# Minibinder recognition of a Sulfobacillus MarR-type protein

A tryptophan on a beta strand offers a broad aromatic face to the binder at this site, flanked by polar loops and nearby helices. The target is an HTH marR-type domain-containing protein from Sulfobacillus, and the binder is an 88-residue, three-helix miniprotein. All structures and outcomes here are computer predictions, not measurements.

Target sequence: MYILSYLLNQDVNLLSWEDQIDEQLFTIMDFLKPRNLSLPISLPHLAMLRWLYRNPVLSISMAAAYSEVSQPAMTQTAQKLEREGWIIRHRDENDQRVVWISLTAEGRKHVERVEAMQHERLRQLIENLSAEDKETLAQILAKIQQNVRQTL

Starting binder sequence: MSYVEFVEDQVDQLDQFSRYAIDQKDEELMNLYRSAANQAQAKLEDDLADLEASEDGNPEVIEKMRELLEELEEDMAEFEEAYEELMQ

A model of the two together, with the target as the first chain:
């Protein structure tokens, strides 16, 4: 989209559905993003904890692949989170290339707090929608989720 | 990474971790495996049920997901057999 057409805002019919939905999702996801955390970690570190919340044990290599970072970078992240007491690292003595990570009870508490904050922000966004609109939204989102699951 | 590739990697990693937990003879690691495997099984069952209920369900994805769920369940049974042998 050219900046001139944006500034003039004269013909919204030139926007594809993909462009409109992309803008809408960006705004919504930015609002839902964790903010005002009293945690001494960055958003990438928090993302790793949230992956572990959904996958109670991961290898460092898998965590790196999921986060699209190098294994040395993931190792540094894991070391920091271990020092903070939020994850445990388990080194395989027979295969030193494999390091397993899991959440501590404290790490789990922090993730749960973040998840609850996002859930409340989502509730605020949709609370003035009718029950019918909420149901329709859920049905549409479910169809889109199924499309994600249909790829090999 | 596709959704099916993600699930396949998860199943493979859980099997690898199960063997590590048994090898360490560590009850806490074995319980971590049980928790992770049960959680993965429940999610796979839900996802598969959703795909099977869909009019647009891709038969190749459904069949692969069935295979992965069976693989996970077999791995879980093998873990419990190994655990029983350790406790003898």
């Amino acid at each position: 989209m050219y900046i001139l057409s944006y500034l003039l805002n004269q013909d919204v019919n030139l926007l594809s559905w993909e462009d409109q939905i992309d803008e809408q999702l960006f705004t919504i996801m930015d609002f839902l993003k964790p903010r005002n955390l009293s945690l001494p970690i960055s958003l990438p570190h928090l993302a790793m904890l949230r992956w572990l919340y959904r996958n109670p044990v991961l290898s460092i290599s898998m965590a790196a692949a999921y986060s699209e970072v190098s294994q040395p970078a993931m190792t540094q992240t894991a070391q920091k989170l271990e020092r903070e007491g939020w994850i445990i690292r388990h080194r395989d003595e027979n295969d030193q290339r494999v390091v397993w990570i899991s959440l501590t009870a404290e790490g789990r508490k922090h993730v749960e707090r973040v998840e609850a904050m996002q859930h409340e922000r989502l509730r605020q966004l949709i609370e003035n929608l009718s029950a019918e609109d909420k149901e329709t939204l859920a049905q549409i989102l479910a169809k889109i989720q199924q499309n994600v699951r249909q790829t090999l | 990474m596709s959704y099916v590739e993600f699930v396949e990697d998860q199943v493979d990693q859980l099997d690898q971790f199960s063997r590590y937990a048994i090898d360490q003879k560590d009850e806490e690691l074995m319980n971590l495996y049980r928790s992770a495997a049960n959680q993965a099984q429940a999610k796979l069952e839900d996802d598969l049920a959703d795909l099977e209920a869909s009019e647009d369900g891709n038969p190749e994805v459904i069949e692969k997901m069935r295979e992965l769920l069976e693989e996970l369940e077999e791995d879980m049974a093998e873990f419990e057999e190994a655990y029983e042998e350790l406790m003898q």

Binder helix 1 runs past target Tyr66, Met62 and that tryptophan, Trp100. Helix 2 reaches from target His90 across Pro56 to Arg149, and helix 3 meets the target's C-terminal end. Each design is compared with the current lead, initially the starting binder. Mutated residues always belong to the binder.

## Gln16 to His

Gln16, in helix 1, rests against target Trp100. The predicted effect of His on binding is neutral, and the lead stays. His lies against the same indole, suggesting that a flat ring and an amide serve equally well.

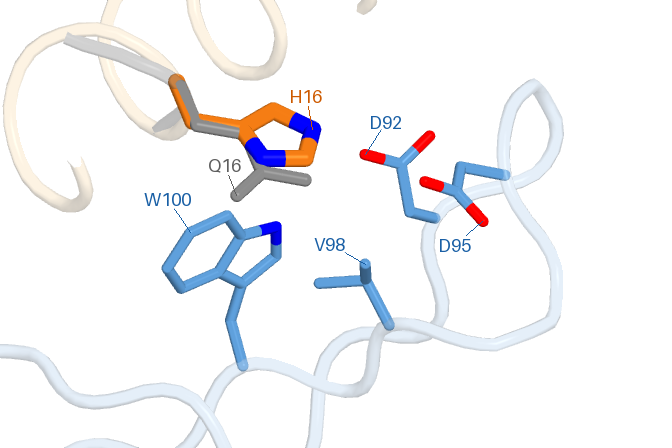
Gln16 to His near target Trp100 and Asp92, with the old side chain gray, the new one orange and target residues blue. In every panel, a dashed line is a polar contact in that particular model; only those that persist from model to model count as bonds in the text.

## Leu29 to Tyr and Asp50 to Val

In helix 2, Leu29 touches target His90 and Asp50 forms a salt bridge with target Arg149. Together, the mutations lower predicted affinity and are dropped. Tyr29 hydrogen-bonds to His90, Val50 contacts target Gln146, and binder Asp46 picks up a bridge to Arg149. Tyrosine's bulk or valine's poor fit to helices could be responsible.

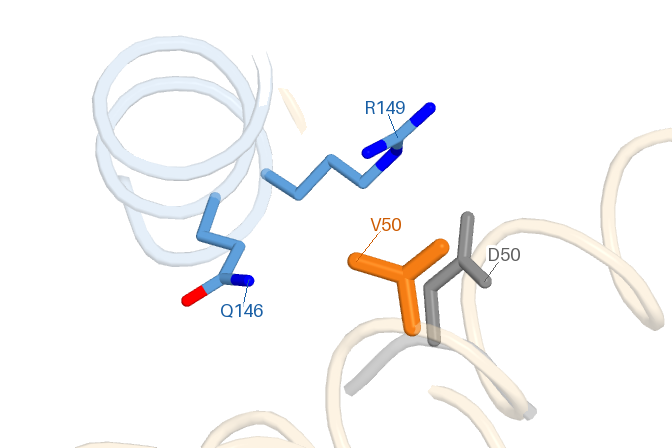
Asp50 to Val beside target Gln146 and Arg149.

## Glu5 to Gln and Gln16 to Leu

Glu5, in helix 1, has no steady target contact, while Gln16 leans on target Trp100. These mutations leave the modelled binder about as sticky as before and are not kept. Gln5 remains uninvolved and Leu16 still covers the indole, so this contact apparently needs no polar group.

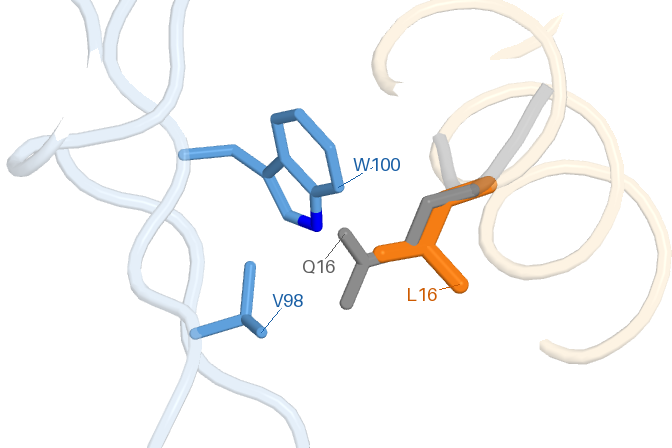
Gln16 to Leu near target Val98 and Trp100.

## Phe6 to Met and Gln10 to Asp

In helix 1, Phe6 nestles against target Trp51 and Tyr66, and Gln10 hydrogen-bonds to target Asn55. This variant's predicted engagement fades, and it is set aside. Met6 loses Trp51 and only grazes Tyr66, while Asp10 bonds to Tyr66 instead of Asn55. Lost aromatic packing is a plausible cause, though the new charge may also matter.

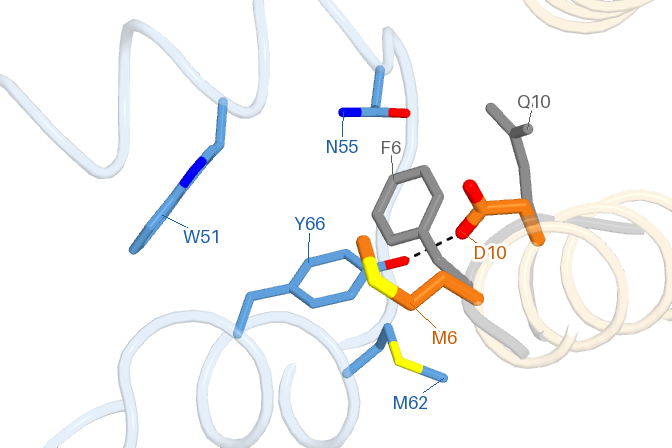
Phe6 to Met and Gln10 to Asp among target Trp51, Asn55, Met62 and Tyr66.

## Asp50 to Asn

This mutation removes the charge that pairs Asp50 with target Arg149. No effect on affinity is expected, and the lead is unchanged. Asn50 still lies against Arg149, and its backbone hydrogen-bonds to target Gln146. The salt bridge seems dispensable, perhaps because binder Asp47 also pairs with that arginine.

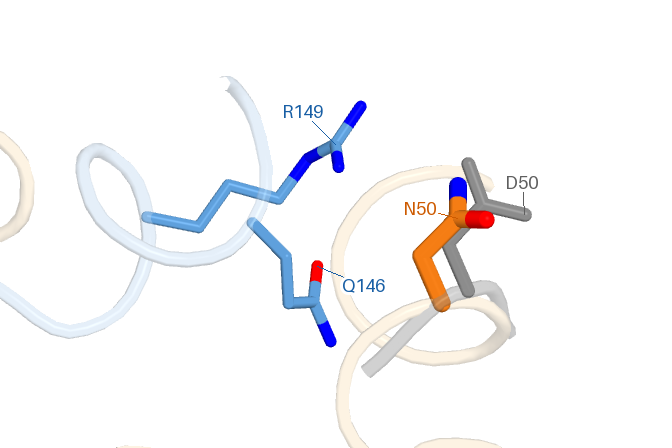
Asp50 to Asn beside target Gln146 and Arg149.

## Glu60 to Asn

Glu60, in helix 3, touches the target's terminal Leu152. The computed effect of Asn on binding is neutral, so Glu stays. The shorter side chain scarcely reaches Leu152, suggesting that this peripheral contact contributes little.

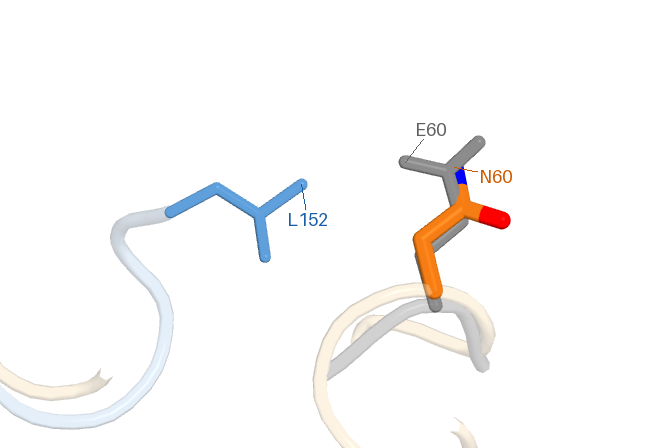
Glu60 to Asn near target Leu152.

## Asp23 to Ile and Leu32 to Met

Asp23, in helix 1, hydrogen-bonds to target Asn94, and Leu32, in helix 2, fits against target Pro56, Val57 and Ser102. The pair reduces predicted affinity and is discarded. Ile23 cannot make the side-chain bond and merely brushes Glu93 and Asn94. Met32 has only faint contact with leucine's partners. Either loss could explain the result.

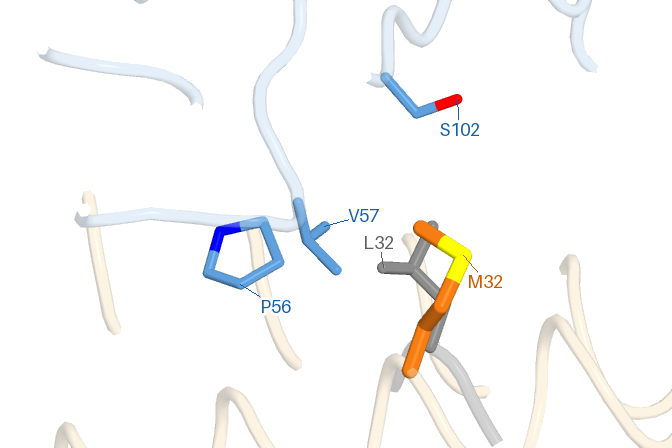
Leu32 to Met near target Pro56, Val57 and Ser102.

## Tyr20 to Met and Leu29 to Pro

Tyr20, in helix 1, spans target His90, Arg91, Asp92 and Trp100, and bonds to the Arg91 backbone. Leu29 also touches His90. The mutations make the binder no more or less sticky in the model, and neither is retained.

Met20 keeps only Asp92, and Pro29 hardly meets His90. However, binder Leu32 now reaches His90 and binder Gln24 bonds to the target's Glu93 backbone. These may compensate, or the tyrosine may matter less than its footprint suggests.

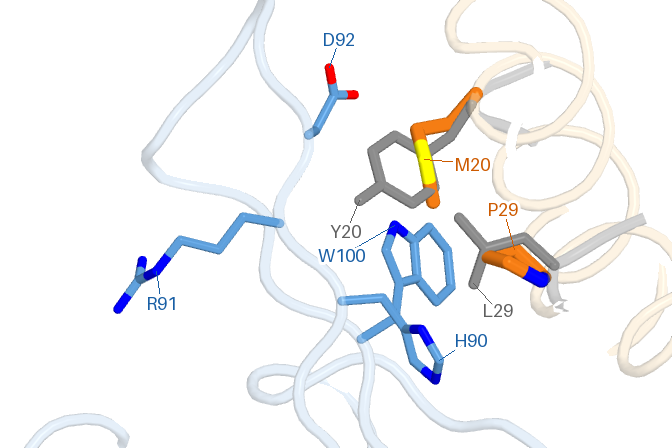
Tyr20 to Met and Leu29 to Pro near target His90, Arg91, Asp92 and Trp100.

## Gln13 to Ser and Gln39 to Val

Gln13, in helix 1, hydrogen-bonds to target Ser59 and touches Met62 and Trp100. Gln39, in helix 2, meets target Pro56. Predicted engagement intensifies, and this design becomes the current lead.

Ser13 retains only Met62, while Val39 stays on Pro56. Valine may suit the nonpolar proline ring better, and serine may relieve crowding, but their contributions cannot be separated. An unfavorable approach of binder Lys43 to target Arg149 also disappears.

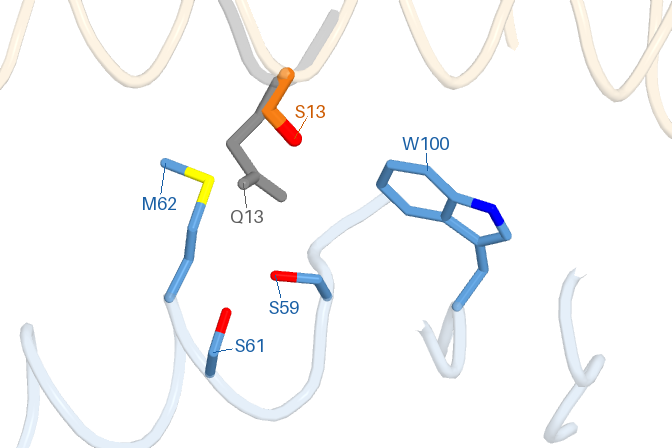
Gln13 to Ser near target Ser59, Met62 and Trp100.

## Tyr20 to Ser and Asp50 to Ala

In the current lead, Tyr20 lies against target His90, Asp92 and Trp100. Asp50 bridges to target Arg149, and its backbone bonds to Gln146. The expected effect on affinity is beneficial, and both mutations are carried forward.

Ser20 touches Asp92 and hydrogen-bonds to the target's Glu93 backbone, while binder Ser13 gains contact with Trp100. Ala50 gives up the salt bridge but keeps the backbone bond. A small polar residue may let helix 1 settle against the loop, and alanine favors helices, so either could help.

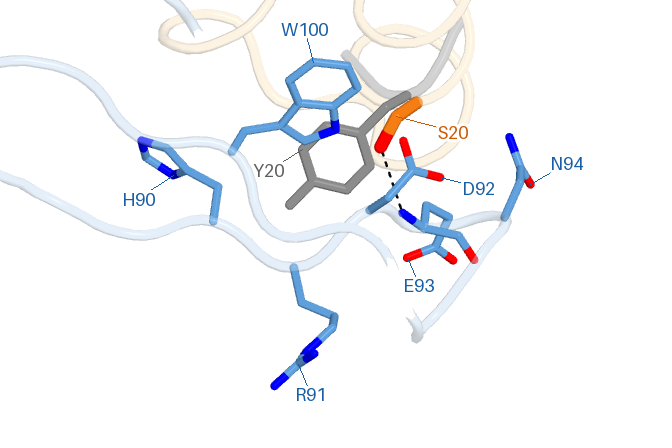
Tyr20 to Ser near target His90, Asp92, Glu93 and Trp100.

## Glu5 to Gln and Gln10 to Tyr

Glu5 has no lasting target partner, and Gln10 now only skims target Asn55, Leu58, Met62 and Tyr66. The predicted effect on binding is favorable, giving a new lead with both mutations.

Tyr10 fills the space against Asn55, Leu58 and Met62 and hydrogen-bonds to the target's Val57 backbone. Binder Phe6 and Asp9 gain contacts too, whereas Gln5 just brushes Tyr66. Tyrosine's combination of ring and hydroxyl is the likelier explanation, though it is not tested alone.

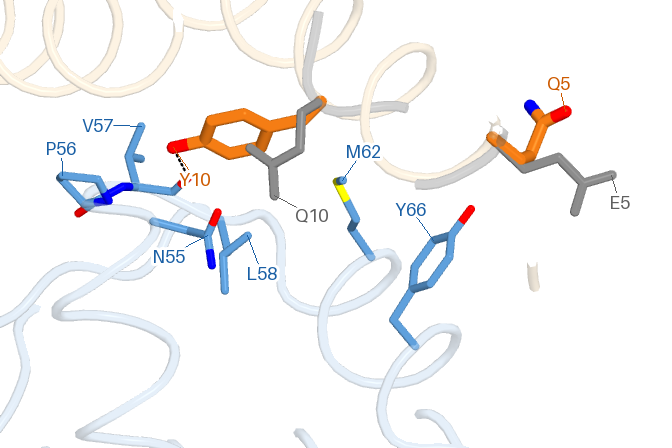
Gln10 to Tyr and Glu5 to Gln near target Asn55, Val57, Leu58, Met62 and Tyr66.

## Ser2 to Gly and Tyr10 to Gln

Ser2, in the N-terminal loop, touches target Leu152, and Tyr10 sits against target Asn55, Leu58 and Met62. The mutations keep computed affinity roughly unchanged, and the lead stands.

Gln10 bonds to Asn55 and Gly2 makes little contact, but the backbones of binder Tyr3 and Val4 now bond to target Thr151. Glycine's flexibility may offset the lost ring, or Tyr10 may matter less than it appears to.

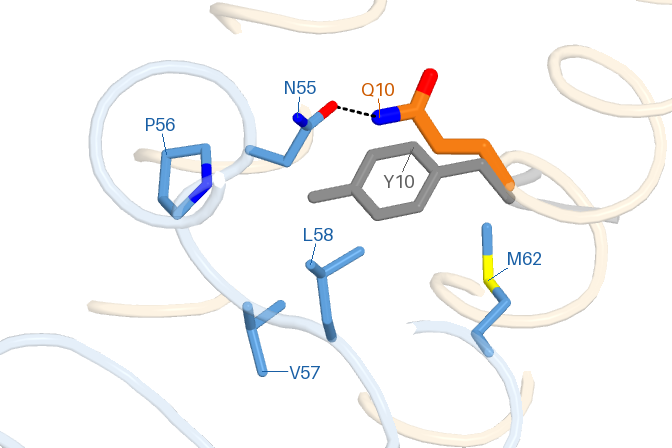
Tyr10 to Gln near target Asn55, Val57, Leu58 and Met62.

## Ser20 to His and Leu32 to Val

Ser20 bonds to the target's Glu93 backbone, and Leu32 covers target Pro56, Val57 and Ser102. These mutations render the modelled binder less sticky and are rejected. His20 touches Asp92 and Trp100 but loses the backbone bond, and the shorter Val32 scarcely reaches its patch. Both replacements of Leu32 loosen that contact and accompany a predicted decline, although each has a partner mutation.

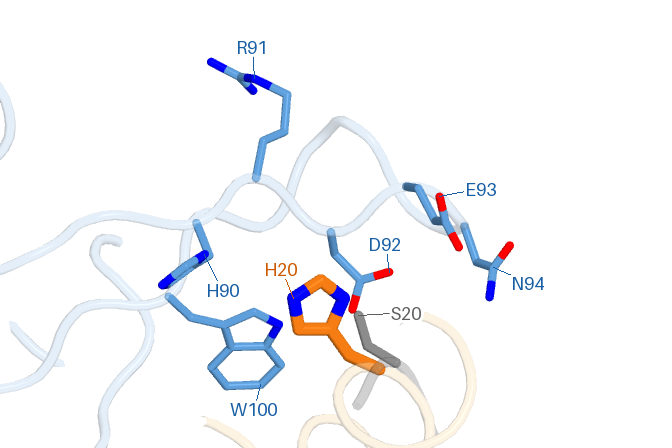
Ser20 to His near target Asp92, Glu93 and Trp100.

## Gln16 to Leu and Asn58 to Asp

Gln16 rests on target Trp100, and Asn58, in the loop before helix 3, bonds through its backbone to target Gln150. This variant's engagement is predicted to weaken, so the lead holds. Both contacts survive and offer no explanation. Since Leu16 is tolerated in an earlier design, suspicion falls on the added charge at position 58, near binder Asp56 and Glu60.

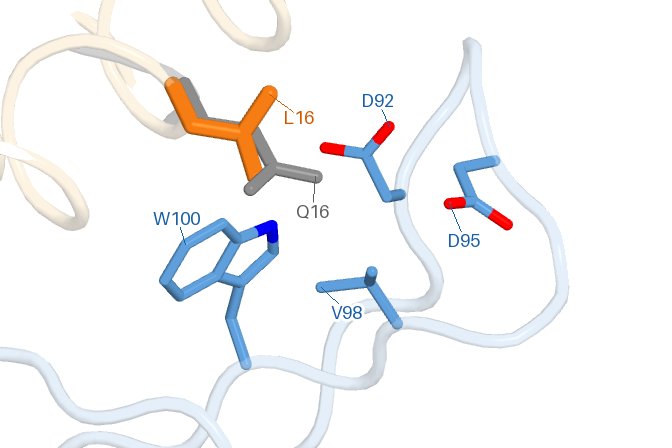
Gln16 to Leu near target Asp92, Val98 and Trp100.

## Gln24 to Ser

Gln24, in helix 1, lies against target Glu93. The predicted effect on affinity is beneficial, and Ser24 enters the lead. Serine keeps that contact, and binder Asp23 now touches Glu93 as well. The smaller side chain probably lets the helix fit the target loop more closely.

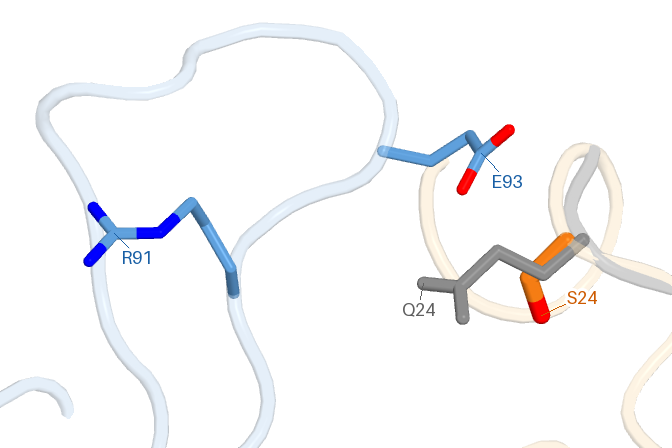
Gln24 to Ser near target Arg91 and Glu93.

## Met65 to Tyr

Met65, in helix 3, has no steady contact with the target. The modelled effect of Tyr on binding is neutral, and Met stays. Tyr65 hydrogen-bonds to the target's Arg149 backbone, and binder Val4 and Lys43 also gain bonds. Such bonds may simply replace those made with water.

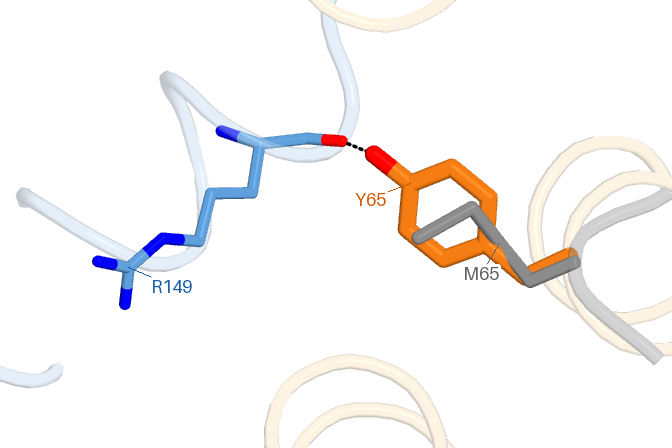
Met65 to Tyr near target Arg149.

## Gln16 to His and Glu70 to Ala

Gln16 contacts target Trp100, while Glu70, in helix 3, has no regular target partner. The pair leaves predicted affinity about level and is not adopted. Ala70 stays clear of the target. His16 keeps Trp100 and bonds to target Asp92, but binder Ser13 loses Trp100, so gains and losses may cancel.

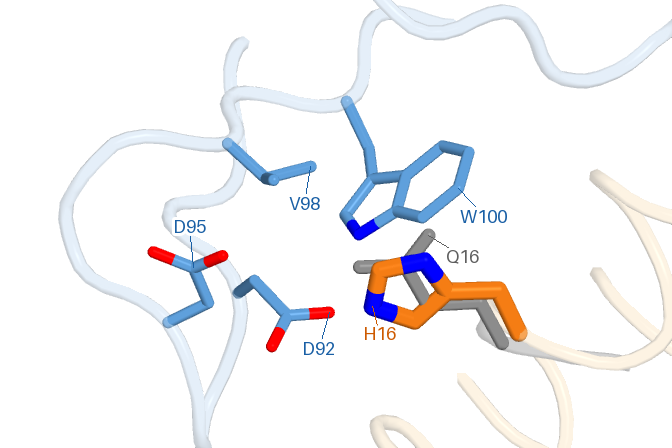
Gln16 to His near target Asp92, Asp95 and Trp100.

## Ser2 to Gly and Gln16 to His

Ser2 touches target Leu152 and Gln16 meets target Trp100. The binder is expected to be about equally sticky with these mutations, and the lead remains. His16 again bonds to target Asp92, and with Gly2 the neighboring backbone again bonds to target Thr151. Looser contact with Leu152, including that of binder Val61, may offset this.

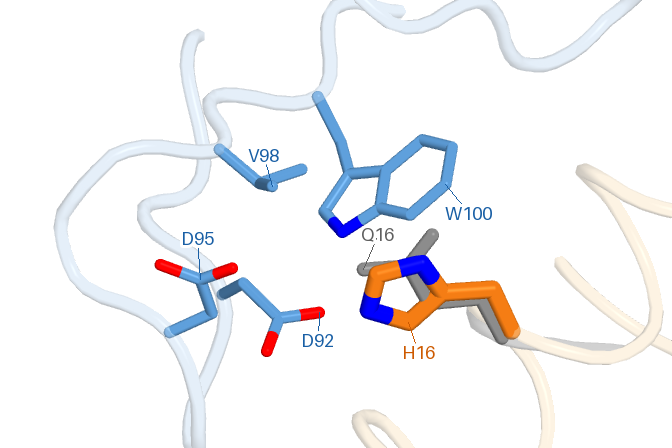
Gln16 to His beside target Asp92, Val98 and Trp100.

## Gln16 to His with Ser20 and Ser24

Gln16, still against target Trp100, is mutated alone in the current lead. Predicted engagement remains steady, so Gln is kept. His16 holds the indole and, like binder Ser20, bonds to target Asp92, while binder Ser13 slips from Trp100. The mutation seems to redistribute contacts without net benefit.

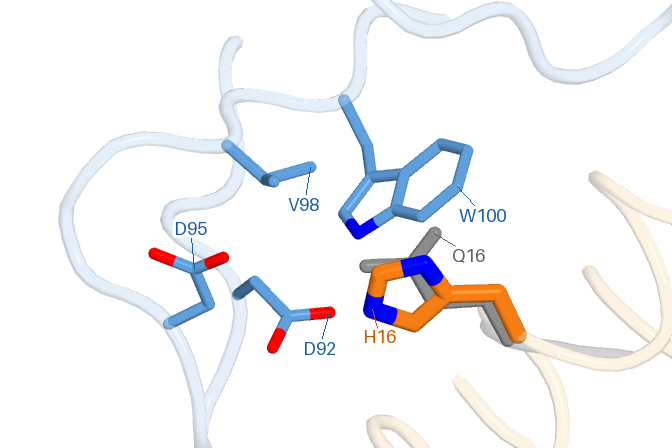
Gln16 to His near target Asp92 and Trp100.

## The resulting binder

The best design is the lead reached with Gln24 to Ser. It also carries Gln5, Tyr10, Ser13, Ser20, Val39 and Ala50. Its predicted binding is far better than that of the starting binder, and its interface is modelled with confidence.

Final binder sequence: MSYVQFVEDYVDSLDQFSRSAIDSKDEELMNLYRSAANVAQAKLEDDLAALEASEDGNPEVIEKMRELLEELEEDMAEFEEAYEELMQ

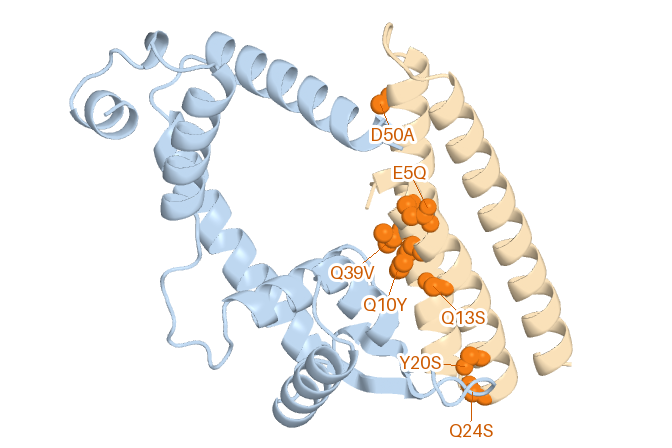
The final complex, with the target pale blue, the binder pale orange and side chains that differ from the start as orange spheres.

## What this target wants

The predictions favor aromatic residues early in binder helix 1: Phe6 against target Trp51, Met62 and Tyr66 and, less certainly, Tyr10 against Asn55, Leu58 and Met62. Target Trp100 is covered by binder Ser13, Phe17 and position 16, which accepts Gln or His and probably Leu.

Facing the target's Asp92 to Asn94 loop, they favor small polar side chains: Ser20, Asp23 and, on the clearest evidence, Ser24. Target Pro56 appears to suit the nonpolar Leu32 and Val39. Binder Asp47 pairs with target Arg149, while position 50 needs no charge and accepts Ala or Asn. Binder Leu51, Asn58 and Val61 flank target Gln150.

The predictions argue against Met6 with Asp10, Tyr29 with Val50, Ile23 with Met32, His20 with Val32, and Leu16 with Asp58, although none of these pairs isolates a cause. Overall they favor a close fit, and extra hydrogen bonds alone often bring no predicted gain.